Tuning a minibinder against a winged helix-turn-helix protein

A phenylalanine flanked by two aspartates is the landmark of this site. It sits in a loop of the target, a winged helix-turn-helix domain-containing protein from Gammaproteobacteria, with helices close by.

Target: MLDTAAIQHVCFTGDVLRLNPCNNQIDYNGHRCQIKTMPCRLMYLLLQNAGRIISRKTLYKEIWGYDFDPGTKIIEVQVHYLRGLLLALQAALEIRTYRGRGICLQDRINPAAGSAECVGNTDVMR

Starting binder, 72 residues: PLSPEEVRAMIAALDEIARRNPGKRVTVRIGDREGTVPLEREAFMLDGDPDEEREYFSANAEFFRAIIAAAQ

Backbone model:
């Protein structure tokens, strides 16, 4: 039995980025790197919902269990870290902020393909 | 910005709160915002590595102090 239950991945324009939340590792084009724990939890959620906007309230609830948005900069700090990581990996993905709505992981080269009607979410085998 | 000593003290307080209050939540008020926070290590961001801890606790010190005060 393959142990891939925890691994999340997204396929954008032939690229595959995989996240193993058990050991906080990202694999992109055969290059593996370690990431920090909190950015890993955020990236995991973004990969599960790739192409969809996730609100700040949902992020606080799903990552830390809060029932409100405390207005802290915790999410912004993680996004900043992840943007730097994606750029360093030269991944064709971006985390875009939609003011008043939330954040979305989407295709950097073709952002329209990564928006609401694209199925760039984490693949569940059909 | 918190000193390394201040961060360590804050972490110790949060860790003790989580240890003493399994399954509990507290109401936290910060500015005009109010809601509940689980008294758990994951909710306090204590499950990360040390580099993450210093940055997060310094950037959000008012929030974590509010949790500590509410849980007392």
């Amino acid at each position: 039995m393959l142990d891939t239950a925890a691994i999340q991945h997204v396929c954008f324009t032939g690229d595959v980025l995989r996240l193993n939340p058990c050991n906080n590792q990202i694999d992109y084009n055969g290059h593996r790197c370690q990431i920090k724990t909190m950015p890993c939890r955020l990236m995991y959620l973004l990969l599960q919902n790739a192409g969809r906007i996730i609100s700040r309230k949902t992020l606080y609830k799903e990552i830390w269990g809060y029932d409100f948005d405390p207005g802290t900069k915790i999410i912004e700090v993680q996004v900043h870290y992840l943007r730097g990581l994606l750029l360093a990996l030269q991944a064709a993905l971006e985390i875009r902020t939609y003011r008043g709505r939330g954040i979305c992981l989407q295709d950097r080269i073709n952002p329209a393909a990564g928006s609401a009607e694209c199925v760039g979410n984490t693949d569940v085998m059909r | 910005p918190l000193s390394p000593e201040e961060v360590r003290a804050m972490i110790a307080a949060l860790d003790e709160i989580a240890r003493r209050n399994p399954g509990k939540r507290v109401t936290v008020r910060i500015g005009d915002r109010e809601g509940t926070v689980p008294l758990e290590r994951e909710a306090f961001m204590l499950d990360g590595d040390p580099d993450e801890e210093r940055e997060y606790f310094s950037a959000n010190a008012e929030f974590f102090r509010a949790i500590i005060a509410a849980a007392q």

All structures and outcomes here come from computation, and no affinity has been measured. Each step applies mutations to the running best binder, initially the starting design.

Step 1 is V28A/N60Q. Binder V28, on the first strand, grazes target F68, while N60, on the second helix, rests on target T72 and hydrogen bonds to the backbone of K73. The modelled interface deteriorates. Q60 bonds to target T72 instead, and binder V37 and M45 lose some packing. The longer amide may fit poorly, though V28A could also contribute.

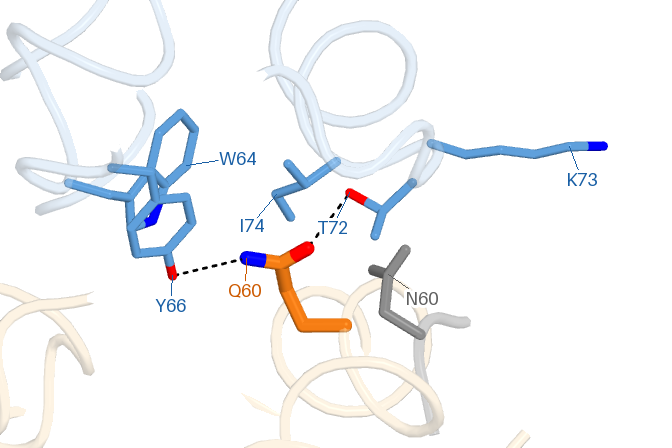
N60Q near target T72, K73 and I74, with the old side chain gray, the new one orange and target residues blue. These views use one predicted model apiece and draw its polar contacts as dashes; the text counts only contacts that most of the models share.

Step 2 is V37S/E55Q. On the binder's second strand, V37 lies against target Y66 and F68; helical E55 has no lasting contact. The result is a sharp deterioration. S37 keeps Y66 but loses F68, and Q55 only brushes target H80. A small polar serine is probably a poor partner for aromatic rings.

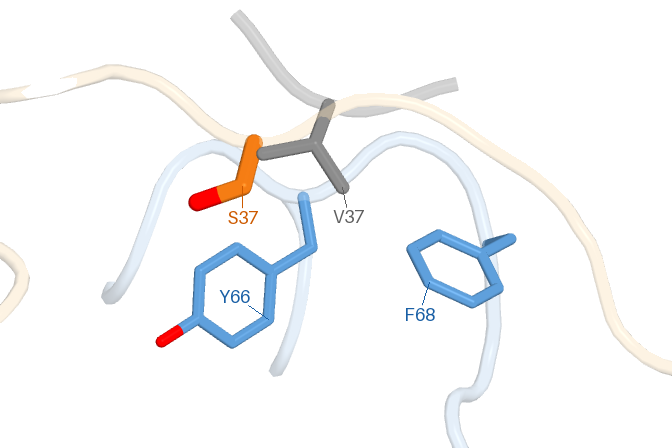
V37S beside target Y66 and F68.

Step 3, R33H/G35L, stays on that strand. Binder R33 covers target F68, P70 and G71 and holds D69 through a salt bridge and a backbone hydrogen bond, while G35 skims target D67 and F68. The modelled interface deteriorates severely, leaving no reliable placement. Histidine lacks arginine's reach and dependable charge, and leucine may crowd the loop.

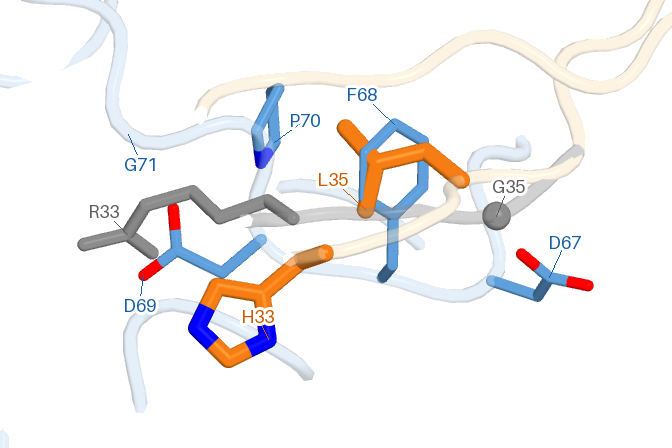
R33H/G35L overlaid on the earlier pose, with target D67 through G71.

Step 4 combines R25H/G35Y/D47S. Besides that glycine, it replaces binder R25, which bonds from the first strand to the backbone of target G65, and loop residue D47, salt-bridged to target R41. A large deterioration follows, and the binder's position becomes uncertain. Bulk at 35 is again a suspect, but so is changing the polar partners.

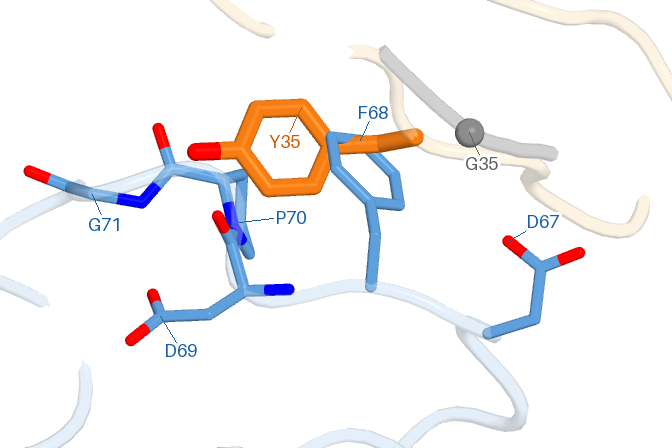
G35Y superimposed on the earlier pose, alongside target D67 through G71.

Step 5 is R25K/M45E. Binder R25 holds target G65, and loop residue M45 nestles against target M38, W64 and I74. Here the modelled interface deteriorates. K25 loses the backbone bond and approaches target K61, a like charge. E45 hydrogen bonds to target W64 and Q78, apparently too little to offset repulsion and lost packing.

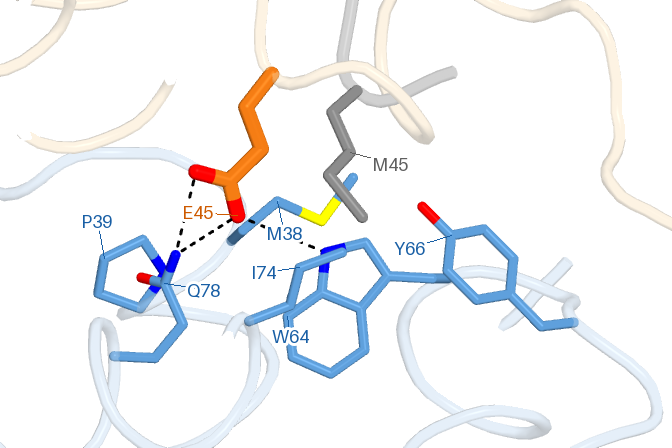
M45E among target M38, W64, I74 and Q78.

Step 6 is D49S/A59E. Binder D49, in the loop, grazes target K36, and A59 on the second helix makes no stable contact. The modelled interface improves, making this the running best. S49 sits clear of the target, E59 lightly meets target K73, and binder F63 gains target I74. Meanwhile binder M45 leaves target W64 and I74, and V37 loosens from target F68. An acid near K73 may help, but these contacts do not clearly explain the gain.

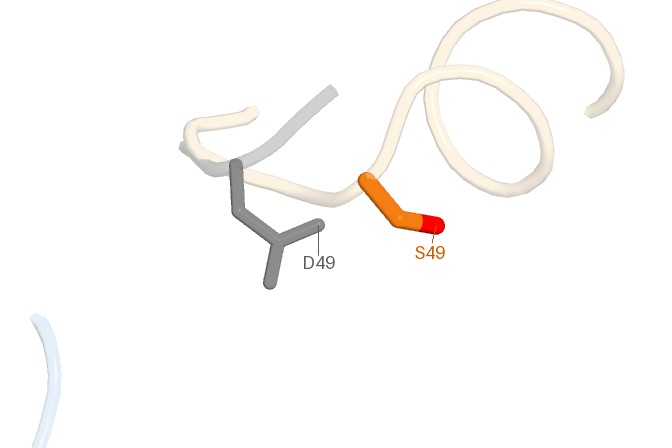
D49S with the old binder laid onto the new pose and no target residue near enough to draw.

Step 7 brings F44L/D51E/I67V. None of these binder residues, F44 in the loop or the others on the second helix, steadily touches the target. The modelled interface improves, and all three mutations are carried forward. L44 only brushes target Y66, but binder L46 now packs against target V77 and N60 against target T72, while some packing elsewhere is lost. The benefit looks indirect, perhaps a resettled loop, and no single mutation can claim it.

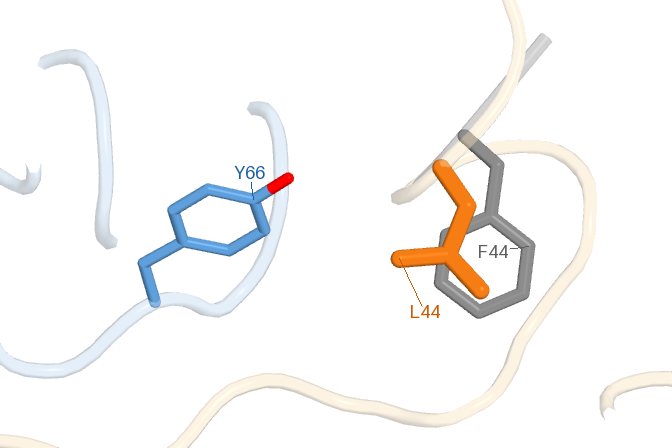
F44L next to target Y66.

Step 8 is G48L/R54A. Binder G48, in the loop, skims target K36; helical R54 has no regular partner. This pair makes the modelled interface deteriorate. L48 reaches target I74 and binder M45 regains target W64 and I74, but binder L46 leaves target V77. Added hydrophobic contact may come at the price of a better loop shape.

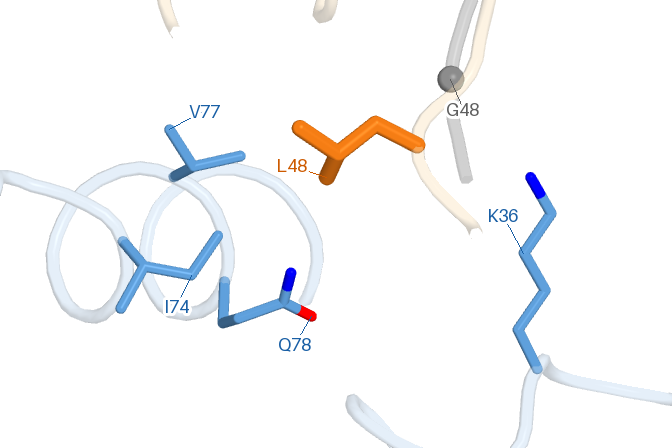
G48L with target K36, I74, V77 and Q78.

Step 9, L44I/G48R, changes loop residues that lightly touch target Y66 and K36, respectively. The modelled interface deteriorates. R48 merely grazes K36, binder E42 loses a salt bridge to target R41, and L46 again slips off target V77. A cation beside lysine, or the loss of glycine's flexibility, could be responsible.

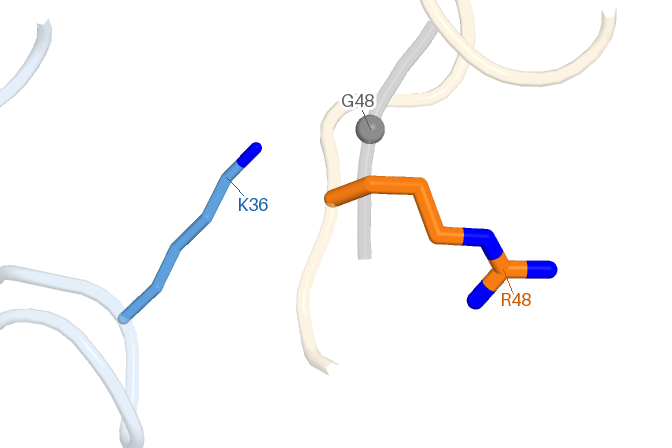
G48R beside target K36.

Step 10 is E34L/L44I. Binder E34, on the second strand, just reaches target F68, as L44 does target Y66. The modelled interface is essentially unchanged, so the running best stays. Both replacements keep those faint contacts. Since isoleucine seems tolerated here, G48R becomes the likelier cause in step 9.

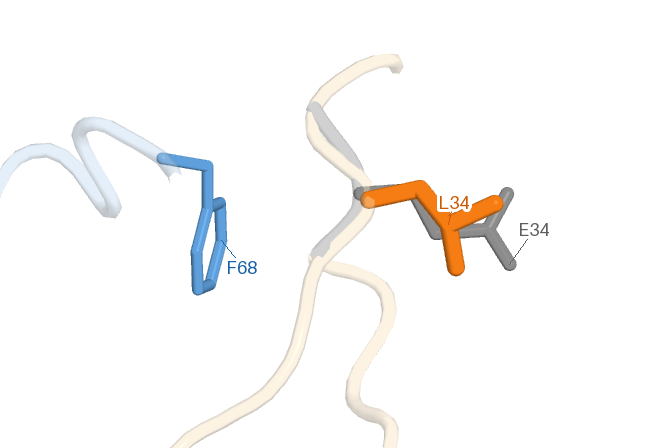
E34L near target F68.

Step 11 is D15E/V37I/M45G. Binder V37 sits on target Y66 and F68, whereas D15, on the first helix, and M45 have no steady contact in the running best. Deterioration follows. I37 loses F68, as serine did, and the binder loop gives up its links to target R41 and V77 while gaining T37. Shape may matter at 37 as well as hydrophobicity, although G45 could be loosening the loop.

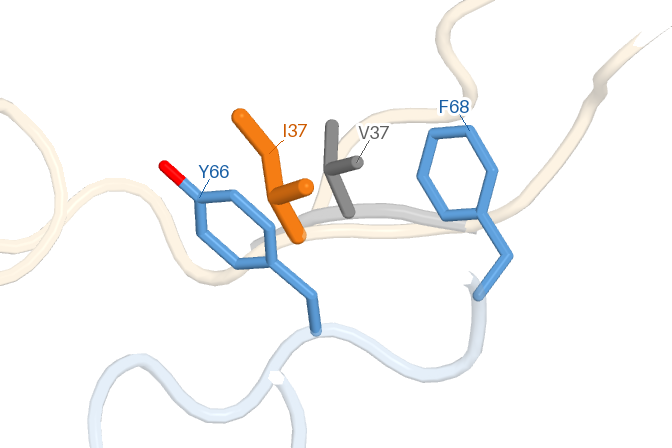
V37I with target Y66 and F68.

Step 12 tries E5A/G48L/E55R. The binder's helical E5 and E55 lack stable contacts, and G48 lies at the edge of target K36. The modelled interface deteriorates. As in step 8, L48 finds target I74 while binder L46 loses target V77; the salt bridge to target R41 also goes. The same exchange with different companion mutations points toward G48L.

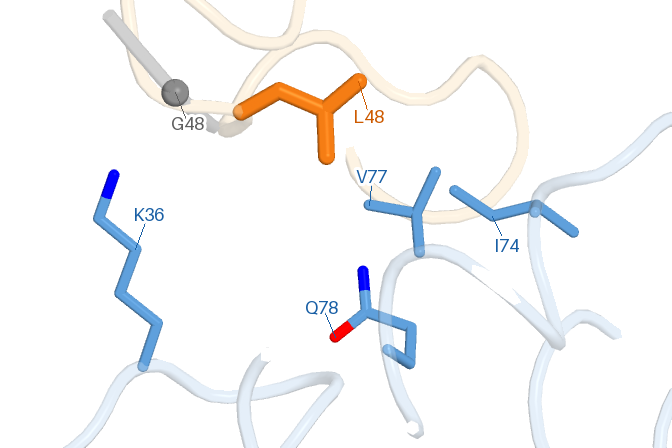
G48L amid target K36, I74, V77 and Q78.

Step 13 is T36L/Y56E. Binder T36, on the second strand, bonds to target D67 through both backbone and side chain, and Y56, on the second helix, leans on target I74. With these changes the modelled interface deteriorates. L36 packs against D67 but keeps only part of the hydrogen bonding, and E56 contacts target V77, which binder L46 loses. Threonine's hydroxyl and preference for strands probably suit this spot.

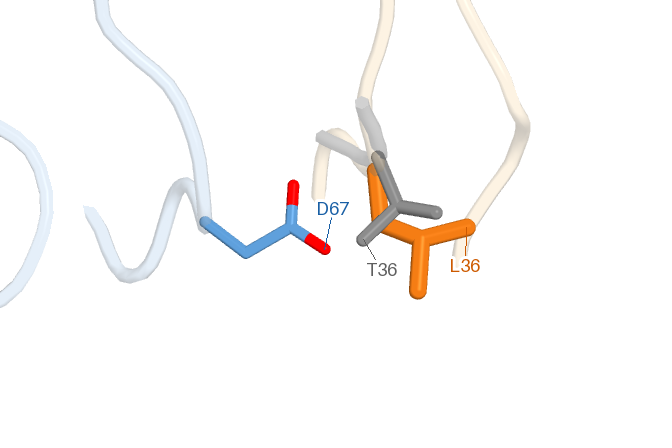
T36L against target D67.

Step 14 is I30F/L44F. Binder I30, on the first strand, brushes target P70, and L44 brushes target Y66. The modelled interface holds about level, and neither mutation is kept. F30 meets target T72 and the second helix gains packing on target I74 and V77. Losing binder N60's contact with T72 and E42's salt bridge may cancel those gains.

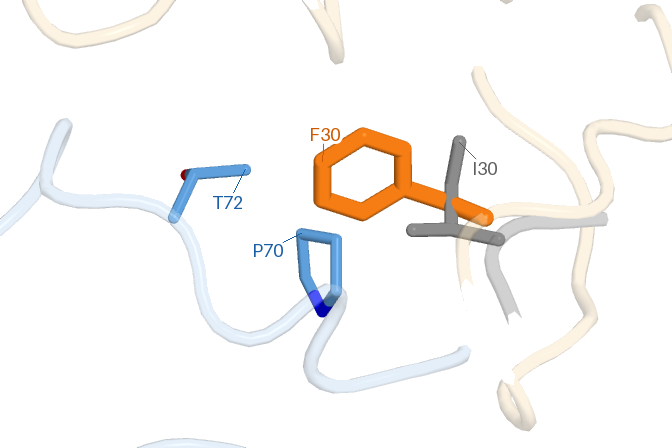
I30F near target P70 and T72.

Step 15, E42A/A43V, alters the loop. Binder E42 lies on target M38 and pairs with R41, while the backbone of binder A43 bonds to target Y66. The modelled interface deteriorates greatly. Neither new residue keeps a steady contact, and fresh packing on target W64 fails to compensate. These polar links probably anchor the loop, though their separate contributions are unknown.

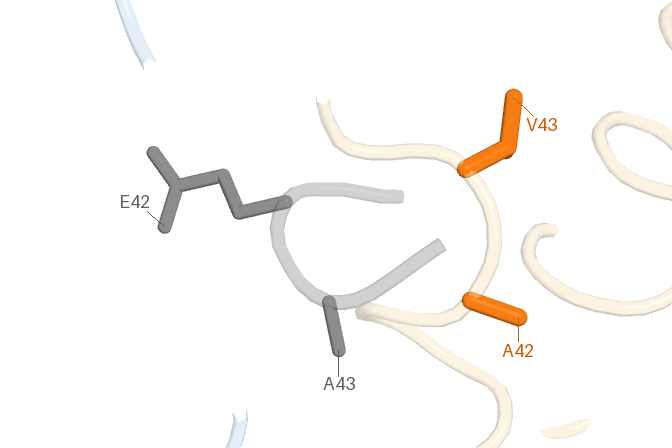
E42A/A43V with the old binder overlaid on the new pose and no target residue within drawing range.

Step 16 is V37Y/Y56D. Binder V37 contacts target Y66 and F68, and Y56 contacts target I74. The deterioration is severe, with no trustworthy arrangement of the complex. Tyrosine may be too large at 37, and aspartate is an unlikely partner for isoleucine.

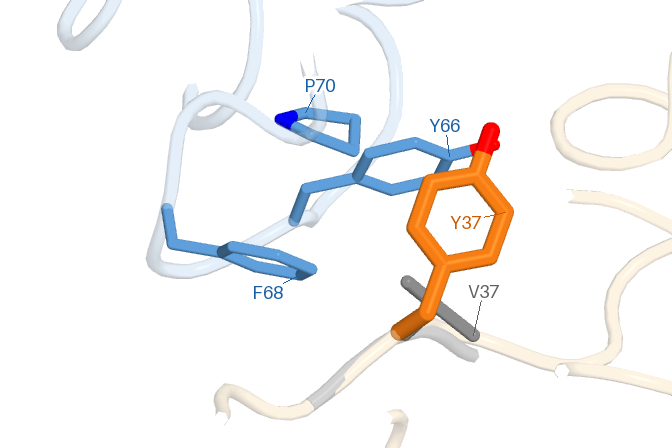
V37Y placed on the earlier pose, with target Y66, F68 and P70.

Step 17 is M45G/G48D/E51D. Of these binder residues, only G48 keeps even a light contact, with target K36. The modelled interface deteriorates. D48 grazes target T37 and binder E52 pairs with K36, but binder D47 loses its backbone bond to that lysine and L46 leaves target V77. A rearranged loop is again plausible.

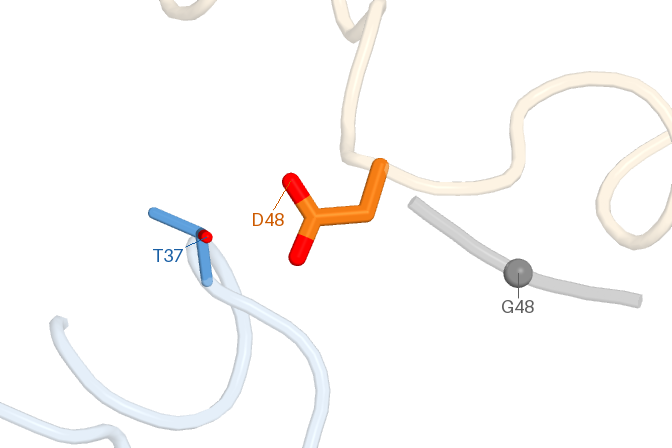
G48D near target T37, with the old binder laid onto the new pose.

The overall best comes from step 7 and carries F44L/D49S/D51E/A59E/I67V. Its interface is confidently predicted and improves on the start.

Final binder: PLSPEEVRAMIAALDEIARRNPGKRVTVRIGDREGTVPLEREALMLDGSPEEEREYFSENAEFFRAVIAAAQ

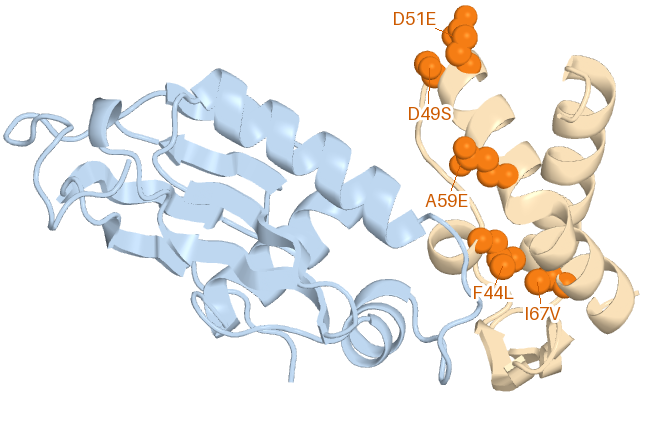
The final complex, with the target pale blue, the binder pale orange and side chains that differ from the start as orange spheres.

The predictions favor a binder that follows the target's G65 to P70 loop closely. On the binder, that means arginines at 25 and 33 for target G65 and D69, threonine at 36 for target D67, and compact V37 and P38 beside target Y66, with the valine also reaching F68. On the second helix, aromatic Y56 and F63 and the short amide N60 cover the target around T72 to I74.

In the binder loop, the models favor an acid at 42 for target R41, backbone bonds from A43 and D47 to target Y66 and K36, and leucine at 46 against target V77. Position 44 appears to accept several hydrophobic residues. Because mutations came in groups, these preferences are inferences, but the predictions argue against replacing binder glycines 35 and 48, resizing V37, or adding packing at the cost of the loop's existing anchors.